# Designing a minibinder for a Streptomyces DUF317 domain-containing protein

Target sequence: MPSLDLPTTATAAEIITAALAERDITAEFMDEPLIGAGTNTWLDISSDQTATDVDYSRPYVSLYVYTEQTDDASVDRPIESRFDSWRVVVGDGTGRERLAFTAPAPEVDPVVEYIANWLTAPQN

Starting binder: FRKLSKEEIKELEKIMKEKLKIGKKAIEEAIKNEDIEGLEKILEENEKNANIALKYGLKDVLKSFVKLKPVILFIIEKFKKRQ

Structure prediction before any mutation:
Amino acid sequence: MPSLDLPTTATAAEIITAALAERDITAEFMDEPLIGAGTNTWLDISSDQTATDVDYSRPYVSLYVYTEQTDDASVDRPIESRFDSWRVVVGDGTGRERLAFTAPAPEVDPVVEYIANWLTAPQN
Amino acid sequence: FRKLSKEEIKELEKIMKEKLKIGKKAIEEAIKNEDIEGLEKILEENEKNANIALKYGLKDVLKSFVKLKPVILFIIEKFKKRQ
Repeated sequence: MPSLDLPTTATAAEIITAALAERDITAEFMDEPLIGAGTNTWLDISSDQTATDVDYSRPYVSLYVYTEQTDDASVDRPIESRFDSWRVVVGDGTGRERLAFTAPAPEVDPVVEYIANWLTAPQN
Repeated sequence: FRKLSKEEIKELEKIMKEKLKIGKKAIEEAIKNEDIEGLEKILEENEKNANIALKYGLKDVLKSFVKLKPVILFIIEKFKKRQ
């Protein structure tokens, strides 16, 4: 039984940024306010973890919660439904992106593990 | 293809920043009209602009073009569900 109560108002960004930081992984909060687009907030994670800003000319991850009820993408609010899902989008640095991983929104640990493995994946 | 001079790269960056402004307004117009074909064409142009920015090391404009992509794709998906 956990000895600490988590804040019920913690945003998805706050929760997963803290979990990533335990693995020494830095994420950058992003928004793109466009009229009529709804809420569009996400986290970017650079393959170069020594940089202070995400470098999109190198591989990166864009990470957000998809809210099925409202059909929105965000990280700036609490996770409110078990039908919400994390979406992990990978950019290869050439302008191409793909949806690489999804998990139920309450399942933070699988997302962190995916990102940690992605950052350290062996190459030959 | 020939390399660009420093002056040519500066001019290209100005052009790319203007394309970014025009592109954002075009996205907002297409959203207002629920114009899926328009959004798909804007996405294609955004990809071309991102590739140009990448080729010439224009990191700030590259970041701006790249972060528009998930937004455009998400809106297209949303409108297609309504059909």

Every structure and effect described here comes from a model's assessment of the interface, not from measurement.

## Step 1

What does the binder substitution I31V do?

Prediction: It ranks worse than the start. In helix 1, I31 rests against target loop residues G36 and A37. With valine the model finds no reliable binding mode, which suggests that isoleucine's extra reach matters.

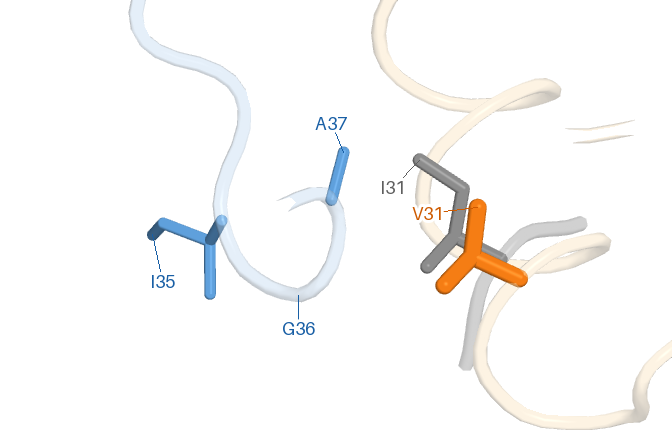
I31V near target I35, G36 and A37, with the old side chain gray, the new one orange and target residues blue. In every panel, a dashed line is a polar contact in that particular model; the text goes by what most predictions agree on, which may be fewer bonds.

## Step 2

How does K67S, in helix 3, fare?

Prediction: It is expected to reduce affinity. K67 lies against target E32 and W42, forms a salt bridge with E32 and hydrogen-bonds to the D31 backbone. Serine is probably too short to do the same, and the variant's placement is uncertain.

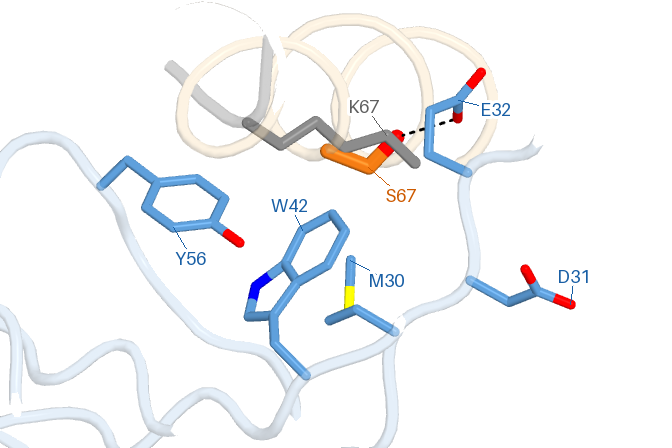
K67S near target D31, E32 and W42.

## Step 3

What about K67G?

Prediction: The effect is negative, so the start remains the incumbent, the best design so far. No dependable complex emerges. Glycine has no side chain to lay against target E32 and W42, and may also loosen the helix.

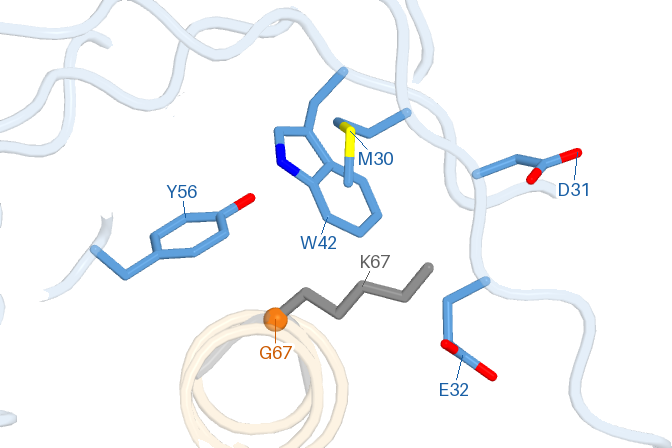
K67G overlaid on the incumbent's pose, near target D31, E32 and W42.

## Step 4

What follows from P70F, in helix 3?

Prediction: It ranks far better and becomes the incumbent. Proline only grazes target E97, whereas phenylalanine nestles against target W42, Y64 and A73. Covering this aromatic patch plausibly explains the gain, and removing proline may steady the helix. Binder K69 also gains a salt bridge to target E97 and binder V71 reaches target L34, while K67 loses its bridge to target E32.

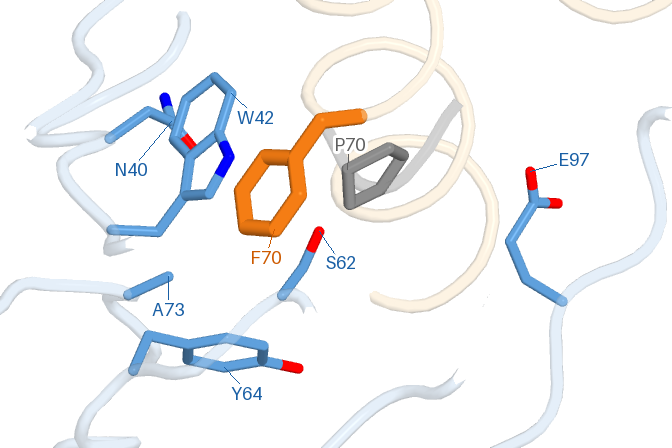
P70F among target W42, Y64, A73 and E97.

## Step 5

How do L68F, K78Y and K81N act together in helix 3?

Prediction: They are expected to reduce affinity sharply and are dropped. In the incumbent, L68 touches target E32 and L34, K78 hydrogen-bonds to the target D71 backbone, and K81 engages target Y66 and D71. The variant cannot be placed reliably. Losing two positive charges beside an acidic patch may hurt, but no substitution is isolated.

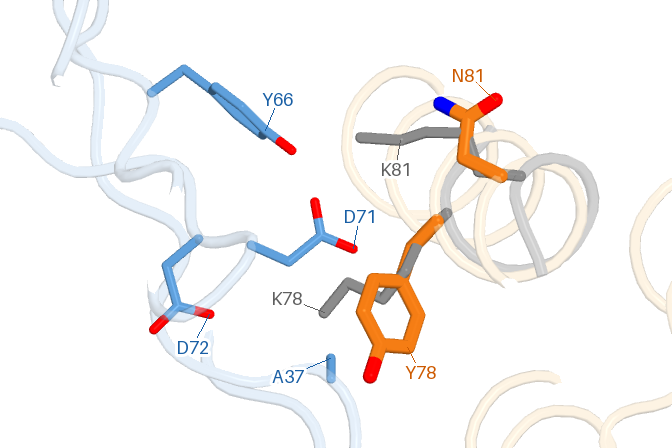
K78Y and K81N overlaid on the incumbent's pose, near target Y66, D71 and D72.

## Step 6

What is the effect of F74Q, in helix 3?

Prediction: It is predicted to boost binding and is carried forward. Phenylalanine lies against target Y66, D71, D72 and A73. Glutamine keeps the A73 contact and hydrogen-bonds to target Y64, so an amide seems to suit this polar region better. Nearby, binder K78 trades its backbone hydrogen bond for a salt bridge with target D72, and K67 regains its bridge.

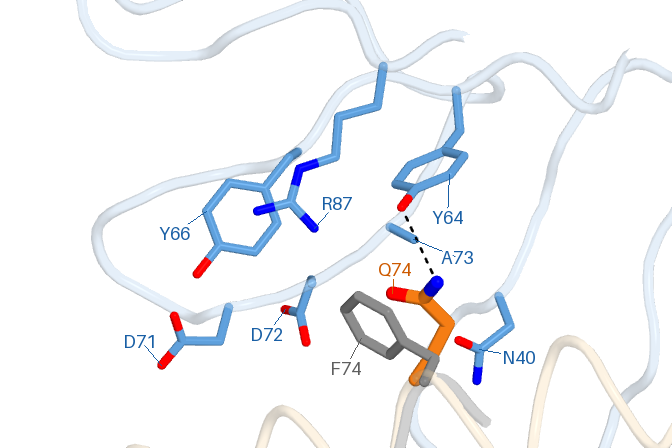
F74Q among target Y64, Y66, D71, D72 and A73.

## Step 7

Does I15V, in helix 1, change the ranking?

Prediction: It ranks about the same and is not kept. Neither side chain makes lasting contact with the target.

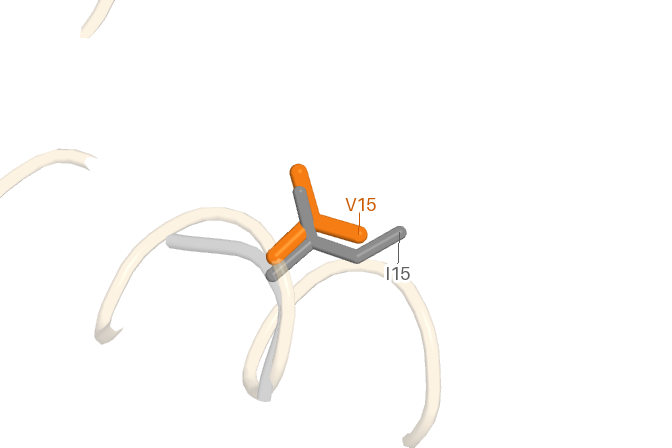
I15V, with no target residue close enough to draw.

## Step 8

What does the charge reversal K25E do?

Prediction: The effect is neutral, and the incumbent stays. This helix 1 position has no stable target contact with either charge.

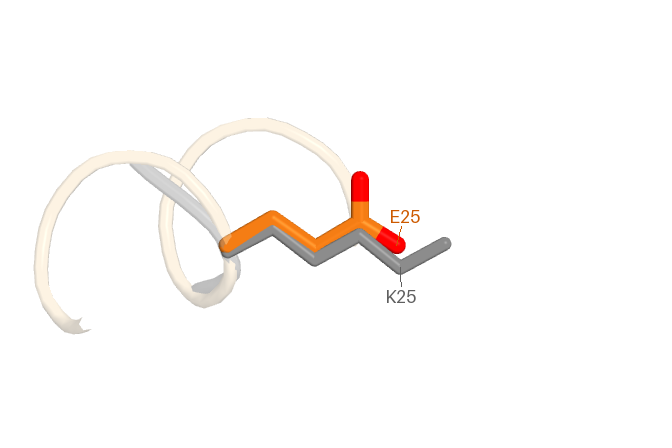
K25E, with no target residue near enough to show.

## Step 9

How does the helix 3 combination K63R, K78L and K81Y fare?

Prediction: By the model it is far less likely to bind, and it is set aside. In the incumbent, K63 and K78 form salt bridges with target E28 and D72 respectively, and K81 hydrogen-bonds to target Y66. The variant has no trustworthy modelled arrangement, so blaming the lost polar links at 78 and 81 is only an inference.

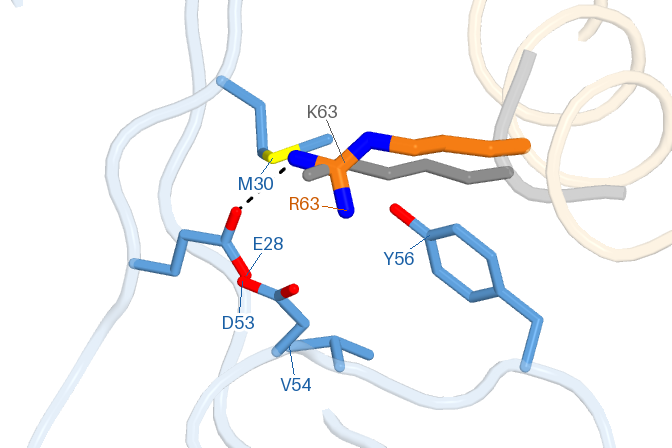
K63R near target E28, M30 and Y56.

## Step 10

What does K63R do alone?

Prediction: Expected affinity is essentially unchanged, and lysine stays. Arginine preserves the salt bridge to target E28 and the packing against target M30 and Y56. This points toward K78L, K81Y or both as the problem in step 9.

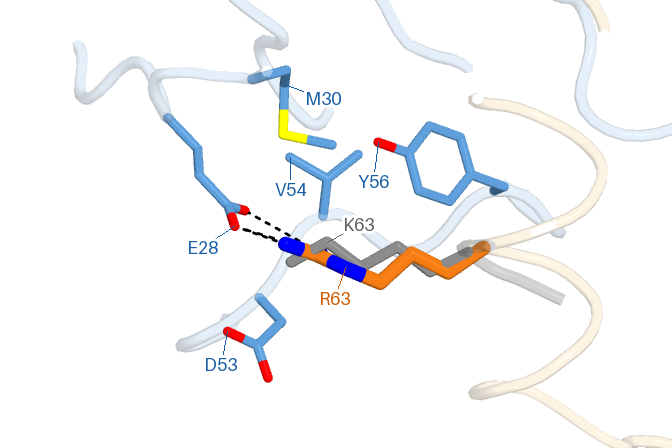
K63R beside target E28, M30 and Y56.

## Step 11

What happens with K67Y, K69L and F70Y, all in helix 3?

Prediction: The trio ranks far worse and is discarded. It removes the lysines that bond to target D31, E32, G95 and E97, and adds a hydroxyl to the ring facing target W42 and Y64. Any of these could contribute, and the model settles on no clear complex.

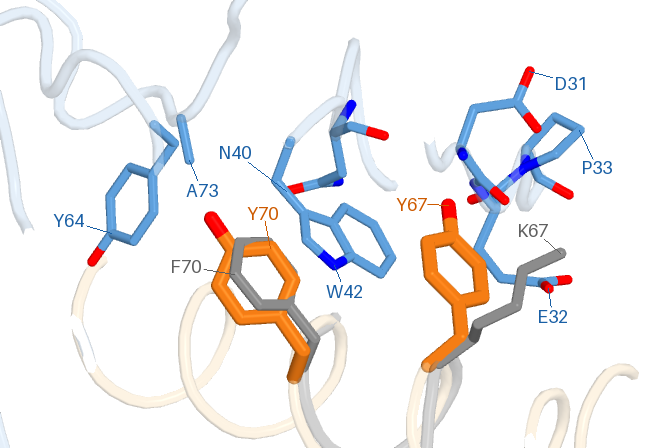
K67Y and F70Y overlaid on the incumbent's pose, near target E32, W42 and Y64.

## Step 12

How do I15V, S64E and Q74F compare with the incumbent?

Prediction: Together they are predicted to diminish binding and are not adopted. I15V is neutral alone, while Q74F undoes step 6 and forfeits the hydrogen bond to target Y64. In helix 3, S64 has no regular partner, but glutamate there sits near target E32 and may add repulsion.

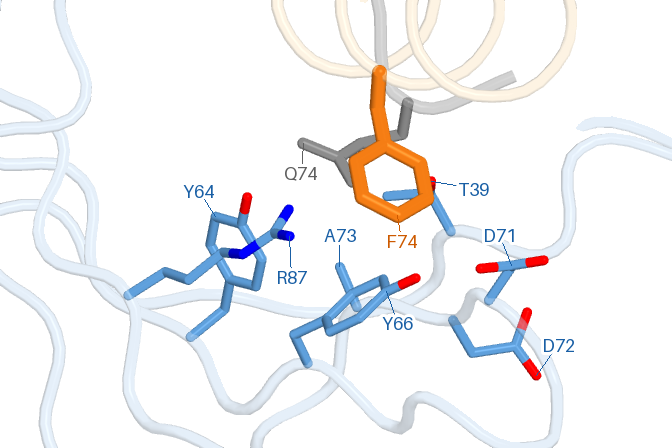
Q74F among target Y64, Y66, D71, D72 and A73.

## Step 13

What does K81Y do on its own?

Prediction: The effect is negative, so lysine stays. K81 hydrogen-bonds to target Y66, whereas tyrosine finds no lasting partner. A flexible, positive side chain probably fits better here, near target D71. This may account for part of the loss in step 9.

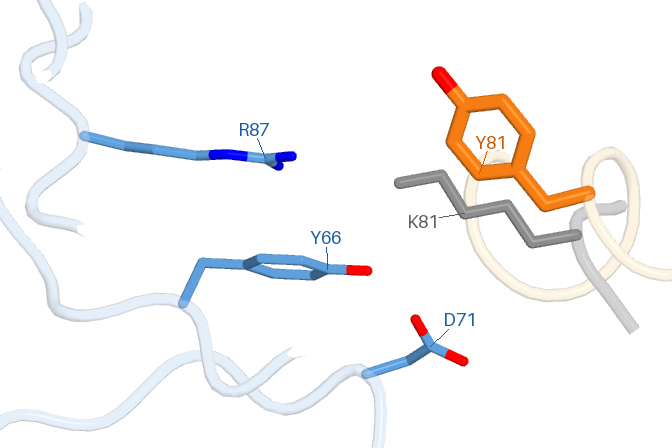
K81Y near target Y66, D71 and R87.

## Step 14

How does K69R rank?

Prediction: It is roughly level with the incumbent and is not kept. Arginine retains lysine's hydrogen bond to the target G95 backbone and its salt bridge with target E97. An added hydrogen bond to target Y60 brings no evident benefit.

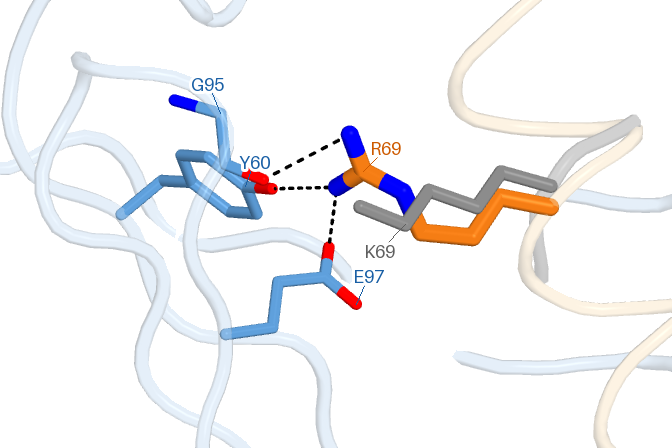
K69R near target Y60, G95 and E97.

## Step 15

What comes of L62V, in helix 3?

Prediction: Modelled binding hardly changes, and leucine stays. Both side chains touch target Y56. Binder K67 loses its polar bonds to target D31 and E32 without apparent cost, hinting that its packing matters more than those bonds.

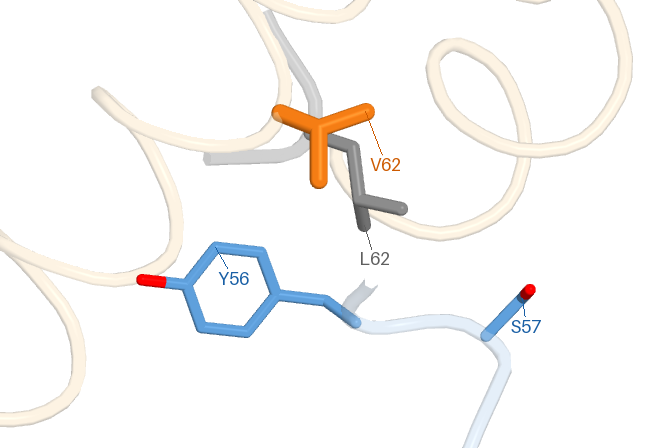
L62V beside target Y56 and S57.

## Step 16

What is the effect of E47D, in helix 2?

Prediction: It is neutral, and the incumbent stands. Glutamate only brushes target G95, so the shorter aspartate, which has no persistent contact, gives up little.

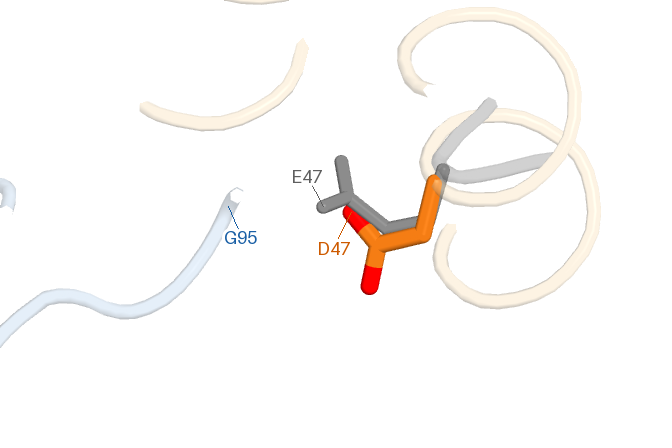
E47D near target G95.

## Step 17

How does R82L, at the end of helix 3, fare?

Prediction: By the model it is about as likely to bind, and it is not adopted. Leucine loses arginine's hydrogen bond to the target T70 backbone and its salt bridge with target D71. The contacts do not explain why this is tolerated.

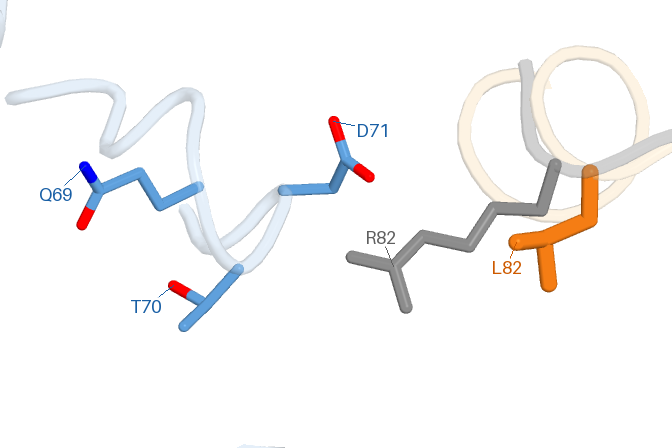
R82L near target Q69, T70 and D71.

## Step 18

What does K69P do?

Prediction: It is expected to reduce affinity greatly and is rejected. Proline cannot reproduce the bonds that lysine or arginine makes to target G95 and E97, and it may distort helix 3. The model offers no convincing placement.

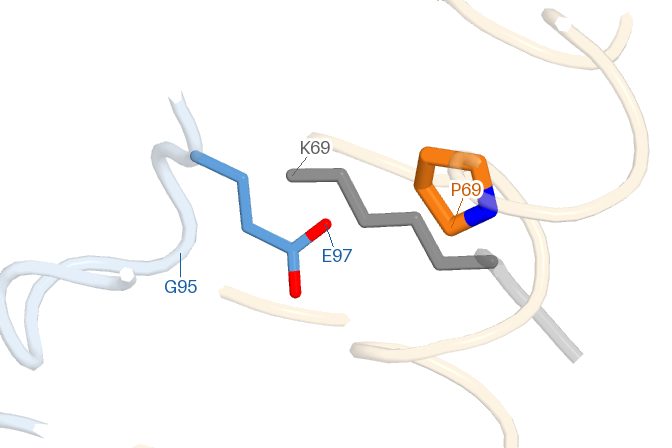
K69P near target G95 and E97.

## Step 19

How do V66K, I72L and I75L act together in helix 3?

Prediction: They are expected to enhance affinity, and all three are kept. V66 touches only target Y56, while lysine also reaches target Y60, hydrogen-bonds to target S62 and pairs with target E97, which loses its bridge to binder K69. Position 72 stays off the interface, position 75 still meets target A37, and binder F70 gains contact with target N40. V66K is a plausible cause, but it is not tested alone.

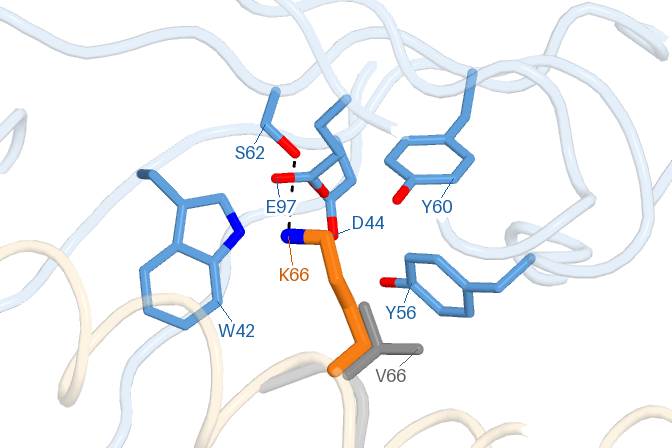
V66K among target Y56, Y60, S62 and E97.

## The resulting design

The best design comes from step 19. It carries V66K, P70F, I72L, F74Q and I75L, ranks far better than the start, and has a confidently predicted interface.

Final binder: FRKLSKEEIKELEKIMKEKLKIGKKAIEEAIKNEDIEGLEKILEENEKNANIALKYGLKDVLKSFKKLKFVLLQLIEKFKKRQ

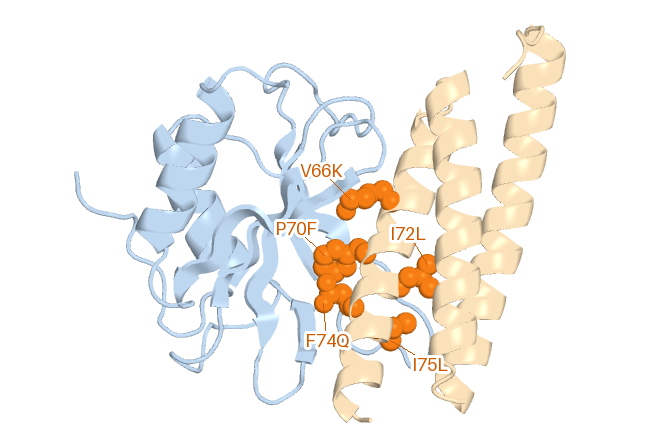
The final complex, with the target pale blue, the binder pale orange and side chains that differ from the start as orange spheres.

## What this target wants

The predictions favor an interface carried mainly by binder helix 3. Phenylalanine at 70, against target W42 and Y64, gives the largest gain, and glutamine at 74 adds a hydrogen bond to target Y64.

Around this center, they favor long, positive side chains: lysine or arginine at 63 and 69, facing target E28 and E97, and lysine at 67 and 81, by target W42 and Y66. Lysines at 66 and 78 fit this pattern, though their support comes only from combined substitutions. In helix 1, isoleucine is preferred to valine at 31, against the target's G36 and A37.

Binder positions 15, 25, 47, 62 and 82 tolerate the substitutions tried. The predictions argue against proline at 69 or 70, very small residues at 67, phenylalanine at 74 and tyrosine at 81, and against replacing both K78 and K81 with uncharged residues.